Designing a minibinder against a NifU family protein

A phenylalanine on a target helix lay in the middle of the site, with a proline, an alanine and a tyrosine nearby and a stretch of leucines and isoleucine beyond. The target was a NifU family protein, or possibly one domain of it, from a Candidatus Bathyarchaeota archaeon, and the binder had 88 residues. Structures and outcomes were all computed, with each effect judged by comparing predicted interfaces, and nothing was measured.

Target sequence: MLKEKVMDVLNAIKPFLEAYGNGYSEVNVDLDGNVRIKLKNSCLICKHLITQLLREKVPEVKEVAVS

Starting binder: MILEGLKEAIEILEKMPEADEKGLRKAIKVLEKLKSQYADLDPEKAKTVDEMVAKLKVFIKSKQSNELFNAVKRVILQNLKQYAKEEQ

The binder faced the target with its third and fourth helices and the loop between them. That phenylalanine, target F16, was surrounded by binder K55, V58, F59, Q64, L68 and V72. Each design below was made from the best design so far and compared with it, and every substitution was in the binder.

1. V72A ranked worse than the starting design. In the fourth helix, the valine had rested against target F16 and L49, whereas alanine hardly reached either. Removing two methyl groups probably left a gap between these hydrophobic side chains, and the valine stayed.

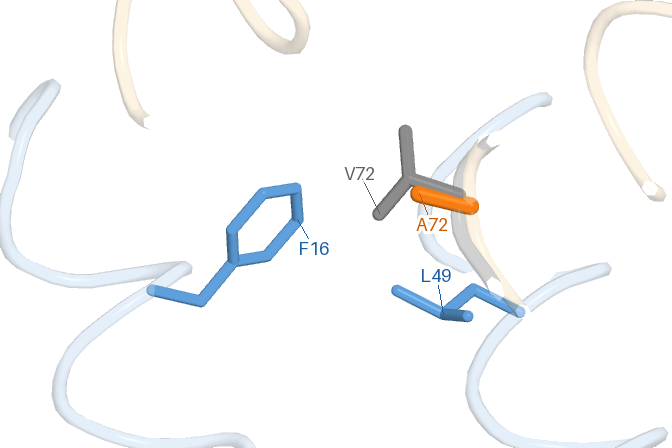
V72A beside target F16 and L49, with the old side chain in gray, the new one in orange and target residues in blue. Only one of the repeated predictions is pictured each time, with dashes for its possible hydrogen bonds; the text follows the consensus of the predictions, so the two can differ.

2. With Q64L, predicted affinity was far lower. The loop glutamine had lain against target F16, and leucine might seem a natural partner for an aromatic ring. The model, however, could not place this variant on the target with confidence, so there were no reliable contacts to explain the drop.

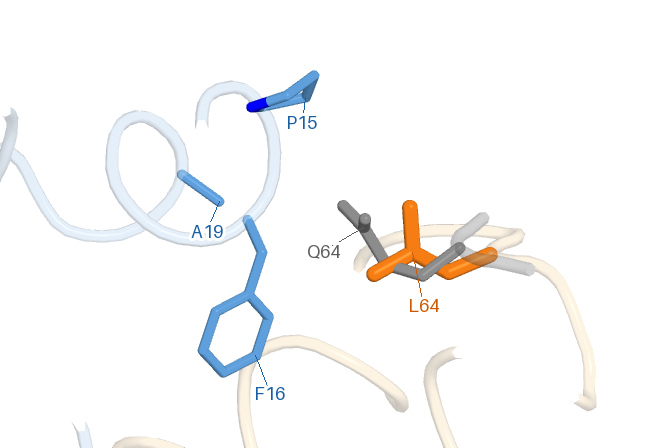
Q64L laid onto the earlier design's pose, with target P15, F16 and A19.

3. V75L was disfavored by the calculation. The valine, in the fourth helix, had touched target I45, H48 and L49, and leucine kept only the last two. Binder T48 also lost target L44, and binder Q78 lost its hydrogen bond to target Q52. The longer side chain may have nudged its neighbors out of place.

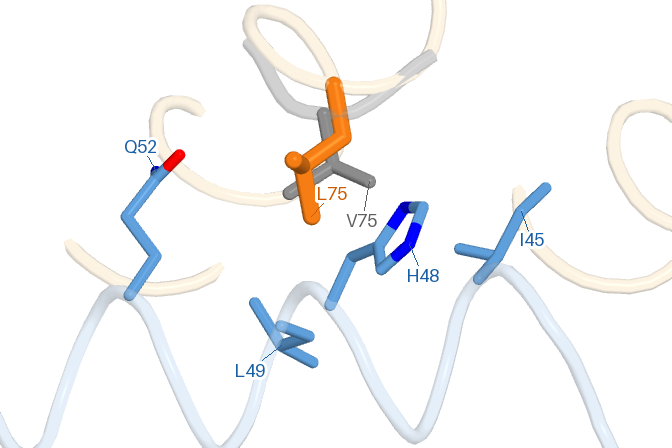
V75L with target I45, H48, L49 and Q52.

4. S62Q ranked better. Serine and glutamine alike only grazed target A19 from the loop, and binder E51 lost its packing against target L44, so the contacts did not account for the gain. This became the best design so far, and Q62 was carried forward.

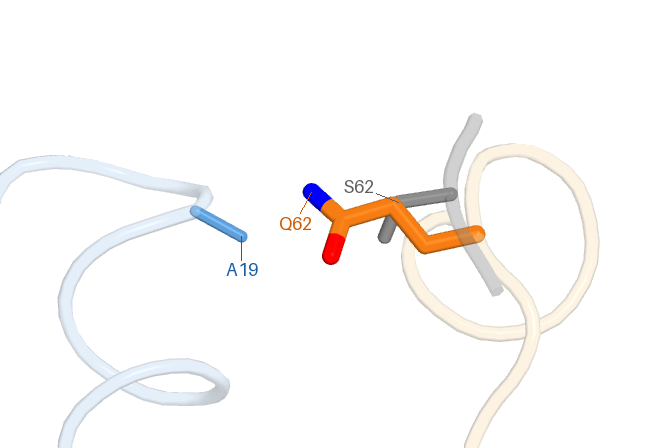
S62Q near target A19.

5. K55S and V75T together raised the predicted affinity. In the third helix, serine still touched target F16, without the length or charge of lysine. Threonine, much the same shape as valine, gave up target I45 but kept H48 and L49 and added a hydrogen bond to target Q52. Its hydroxyl plausibly suited this partly polar patch, although the credit could not be divided. Both substitutions were kept.

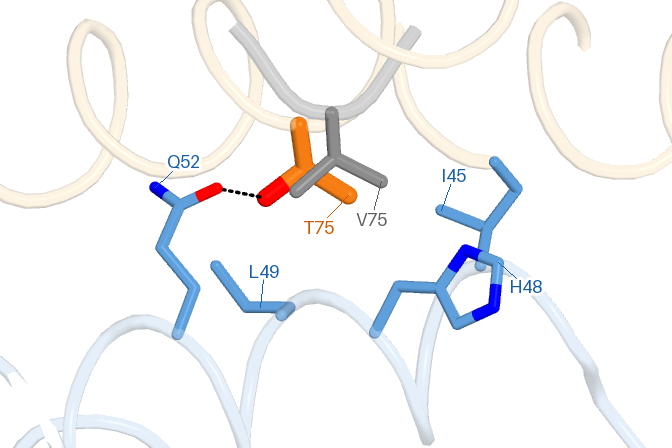
V75T with target I45, H48, L49 and Q52.

6. The pair E51Q and S55F was predicted to be damaging. In the third helix, glutamine preserved the glutamate's hydrogen bonds to the backbone of target L44 and I45, while phenylalanine reached beyond target F16 to I45, C46 and L49. New contacts formed around target Y20, but binder T48 lost target L44 and I45, and binder V58 lost target A19. The bulky ring may have shifted the helix, or the missing charge may have mattered.

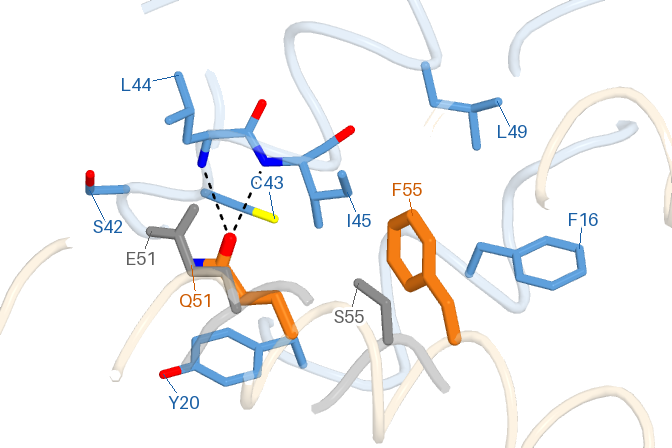
E51Q and S55F with target F16, Y20, S42, C43, L44, I45 and L49.

7. F59L combined with E67A ranked far worse. Leucine still met target F16 from the third helix, though without an aromatic ring, and binder S55 lost its contact there. In the fourth helix, alanine could not replace the salt bridge from E67 to target K57. Either the looser packing or the lost charge pair could have been responsible.

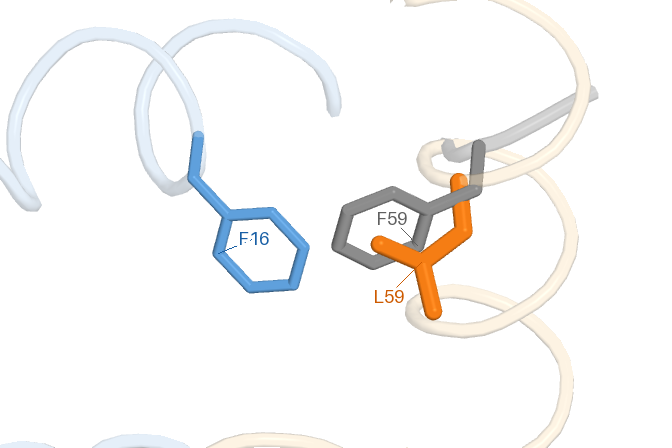
F59L against target F16.

8. T48I and A54I were predicted to be tolerated, with essentially no change in rank. Both third-helix positions kept their partners, target L44 and I45 for position 48 and target Y20 for position 54, and binder Q64 picked up target P15. Extra hydrophobic bulk apparently offered little here, and neither substitution was retained.

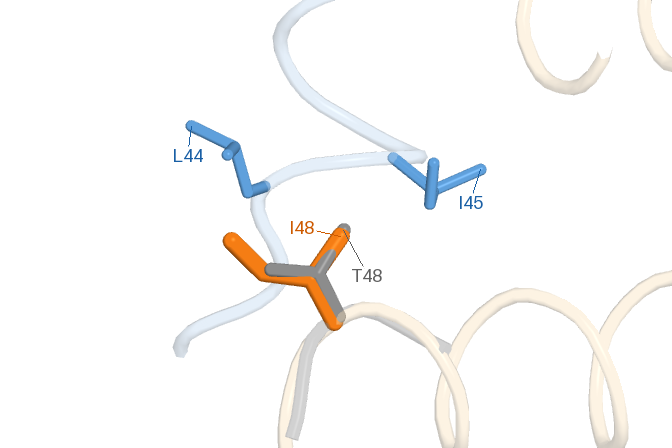
T48I with target L44 and I45.

9. Predicted affinity fell steeply with V58A and E67D. The valine, in the third helix, had spanned target F16, A19 and Y20, but alanine reached only F16. Aspartate kept the negative charge yet, one carbon shorter, made no salt bridge to target K57. Binder T48 and T75 also lost target L44 and L49, respectively. Both shortenings removed contacts, so neither could be blamed alone.

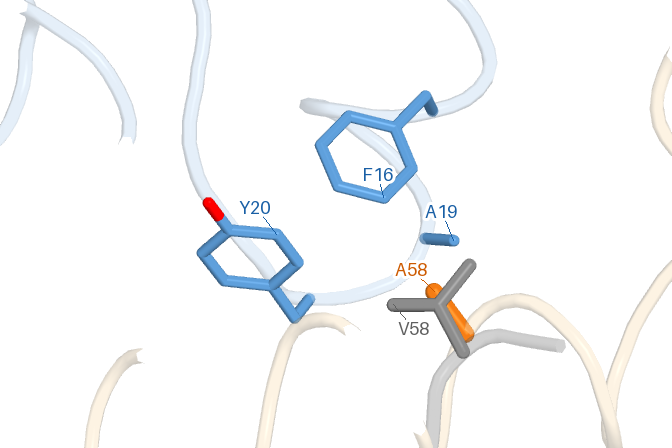
V58A with target F16, A19 and Y20.

10. R74G left the predicted affinity about the same. Glycine gave up the salt bridge from the fourth helix to target E56, while binder T75 gained packing against target Q52 and binder N79 against target I45. Those gains may have compensated, or the bridge may have been worth little, as is common for exposed charge pairs. The arginine stayed.

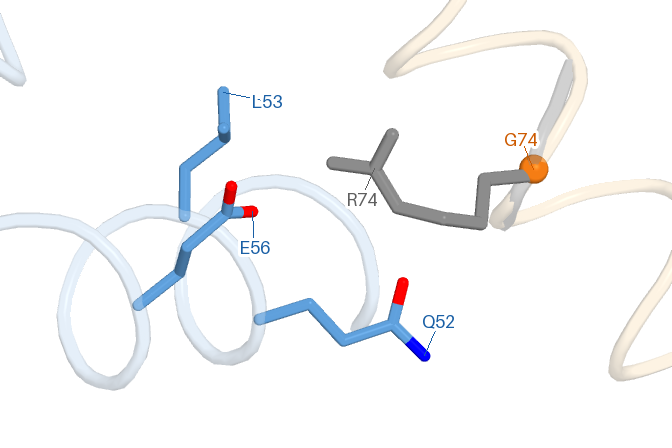
R74G with target Q52, L53 and E56.

11. A54P with V58E was strongly disfavored by the calculation. Proline touched target Y20 as alanine had, but it lacks the amide hydrogen that a helix uses for backbone bonding. Glutamate kept target F16 and A19, lost Y20, and brought a charge into a hydrophobic patch. Helix strain and a poorly solvated charge were both plausible causes.

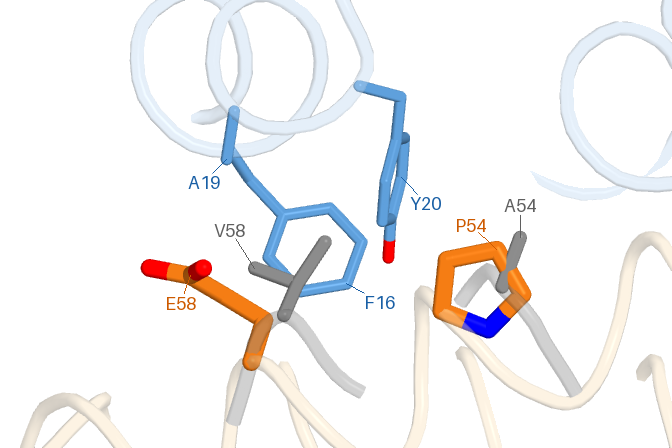
A54P and V58E with target F16, A19 and Y20.

12. A54R and Q64M were predicted to be advantageous. Arginine kept the packing against target Y20 and added a hydrogen bond to its backbone. In the loop, Q64 had by now been only brushing target P15, F16 and A19, whereas the flexible, nonpolar methionine settled against P15 and F16. Binder N79 also gained target I45. Either substitution could have helped, and both entered the best design so far.

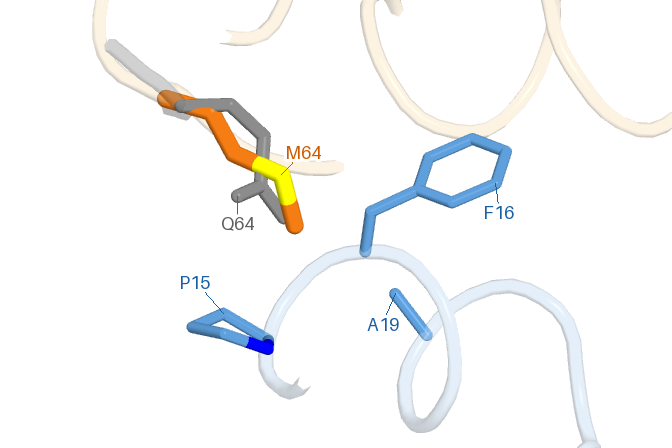
Q64M with target P15, F16 and A19.

13. S55P ranked far worse. Proline still touched target F16, but binder R54 lost its hydrogen bond to target Y20, and binder M64 slipped off target P15. A proline within the third helix probably distorted the backbone that positioned these other side chains.

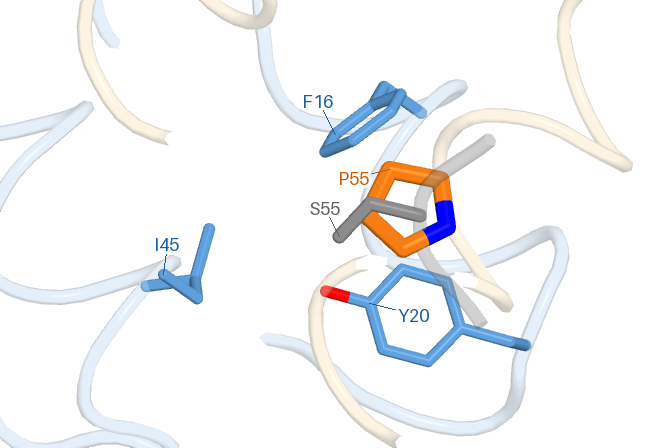
S55P with target F16, Y20 and I45.

14. For M64G, predicted affinity was lower. Methionine had covered target P15 and F16, while glycine made no lasting contact and probably loosened the loop. As a single substitution, this showed that methionine contributed in the model, though it did not reveal how much of the earlier gain belonged to R54.

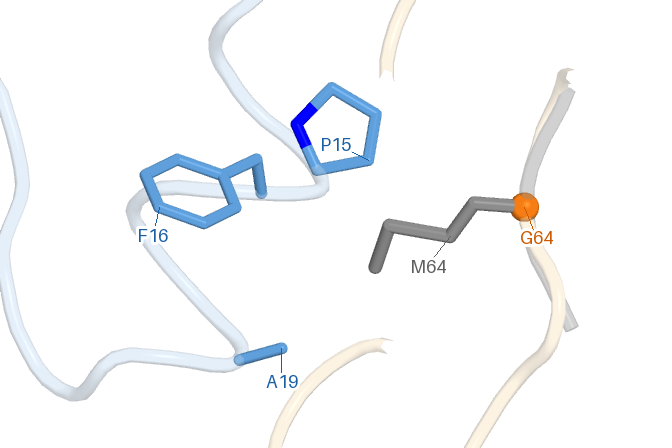
M64G with target P15, F16 and A19.

15. V58Y was predicted to be severely damaging. Tyrosine touched target F16 and A19 but missed Y20, just as glutamate had. Binder M64 lost both target P15 and F16, and binder E51 lost packing on target L44, while the backbone of binder A71 gained a hydrogen bond to target Q52. The ring seemed too large for a space that valine fitted closely.

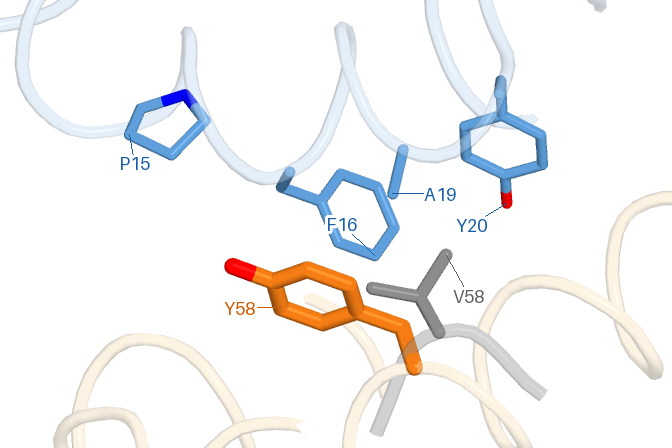
V58Y with target P15, F16, A19 and Y20.

16. Q62F and M64F ranked about level with the best design so far. F62 leaned on target A19, which glutamine had scarcely reached, and F64 added A19 to the methionine's partners, target P15 and F16. The loop thus accepted large hydrophobic residues, suggesting that hydrophobicity alone had not been the trouble with leucine at 64. The extra contact brought no predicted benefit, and Q62 and M64 remained.

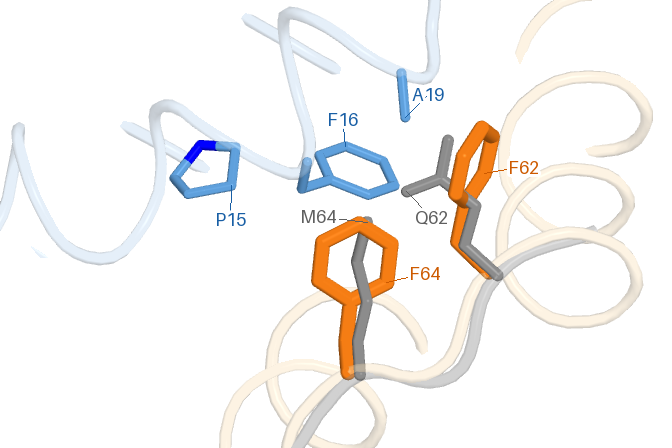
Q62F and M64F with target P15, F16 and A19.

17. The calculation heavily disfavored S55D with Q78R. In the fourth helix, arginine formed a hydrogen bond to target Q52, which Q78 by then only skimmed. Aspartate stayed against target F16, but binder E51 lost packing on target I45 and binder R54 lost its bond to target Y20. A carboxylate beside the aromatic ring was a likely liability, although the arginine could not be cleared.

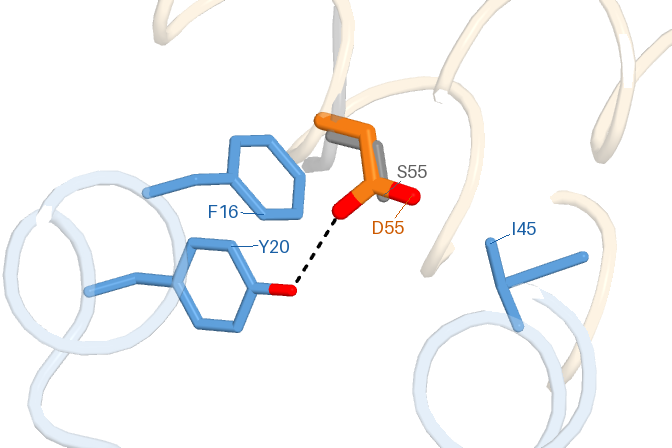
S55D with target F16, Y20 and I45.

18. E51V and Q78T gave a much lower predicted affinity. Glutamate had lain along target C43, L44 and I45 and accepted hydrogen bonds from the backbone of the last two. Valine could make no such bonds and touched only target Y20 and I45. Threonine made no stable contact, and binder R54 again lost its bond to Y20. Since Q78 had been doing little, the loss of E51 was the likelier cause, though it was not tested alone.

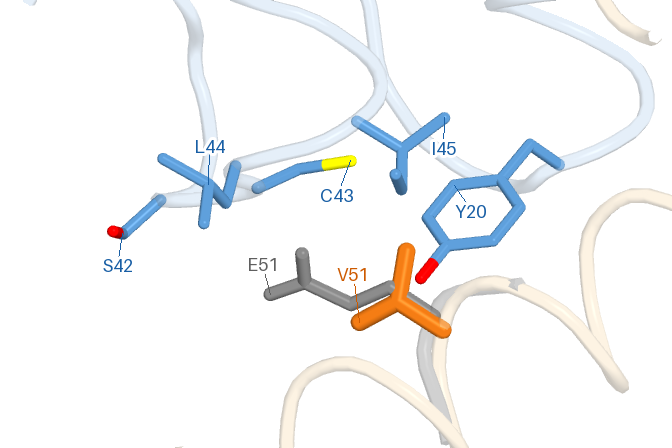
E51V with target Y20, S42, C43, L44 and I45.

The best design overall was design 12, which carried A54R, K55S, S62Q, Q64M and V75T. It ranked far better than the start, and its interface was predicted with confidence.

Final binder: MILEGLKEAIEILEKMPEADEKGLRKAIKVLEKLKSQYADLDPEKAKTVDEMVRSLKVFIKQKMSNELFNAVKRTILQNLKQYAKEEQ

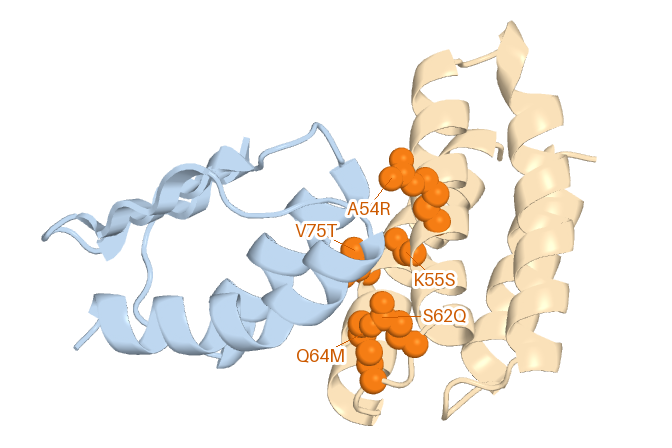
The whole final complex, with the target in pale blue, the binder in pale orange and the side chains that differ from the start as orange spheres.

Above all, the predictions favored closely fitted hydrophobic packing around target F16, supplied by binder V58, F59, M64, L68 and V72. Valine suited position 58, where every replacement lost target Y20, and it outranked alanine at 72. Position 64 did well with methionine and accepted phenylalanine alongside F62, but fared poorly with leucine or glycine. Small, neutral serine was the preferred residue at 55.

Around that core, the calculation favored polar side chains of the right reach: binder E51 bonding to the backbone of target L44 and I45, R54 to the backbone of target Y20, T75 to target Q52, and E67 pairing with target K57. Those preferences rested largely on paired substitutions and were less certain. Glutamine was favored over serine at 62 for no evident reason, while the salt bridge from binder R74 appeared dispensable.

The predictions argued against proline in the third helix, acidic or bulky residues at 55 and 58, leucine at 75, and shortening E67. More contact was not enough, and the favored designs added hydrogen bonds and packing at the edges while leaving the fit around target F16 intact.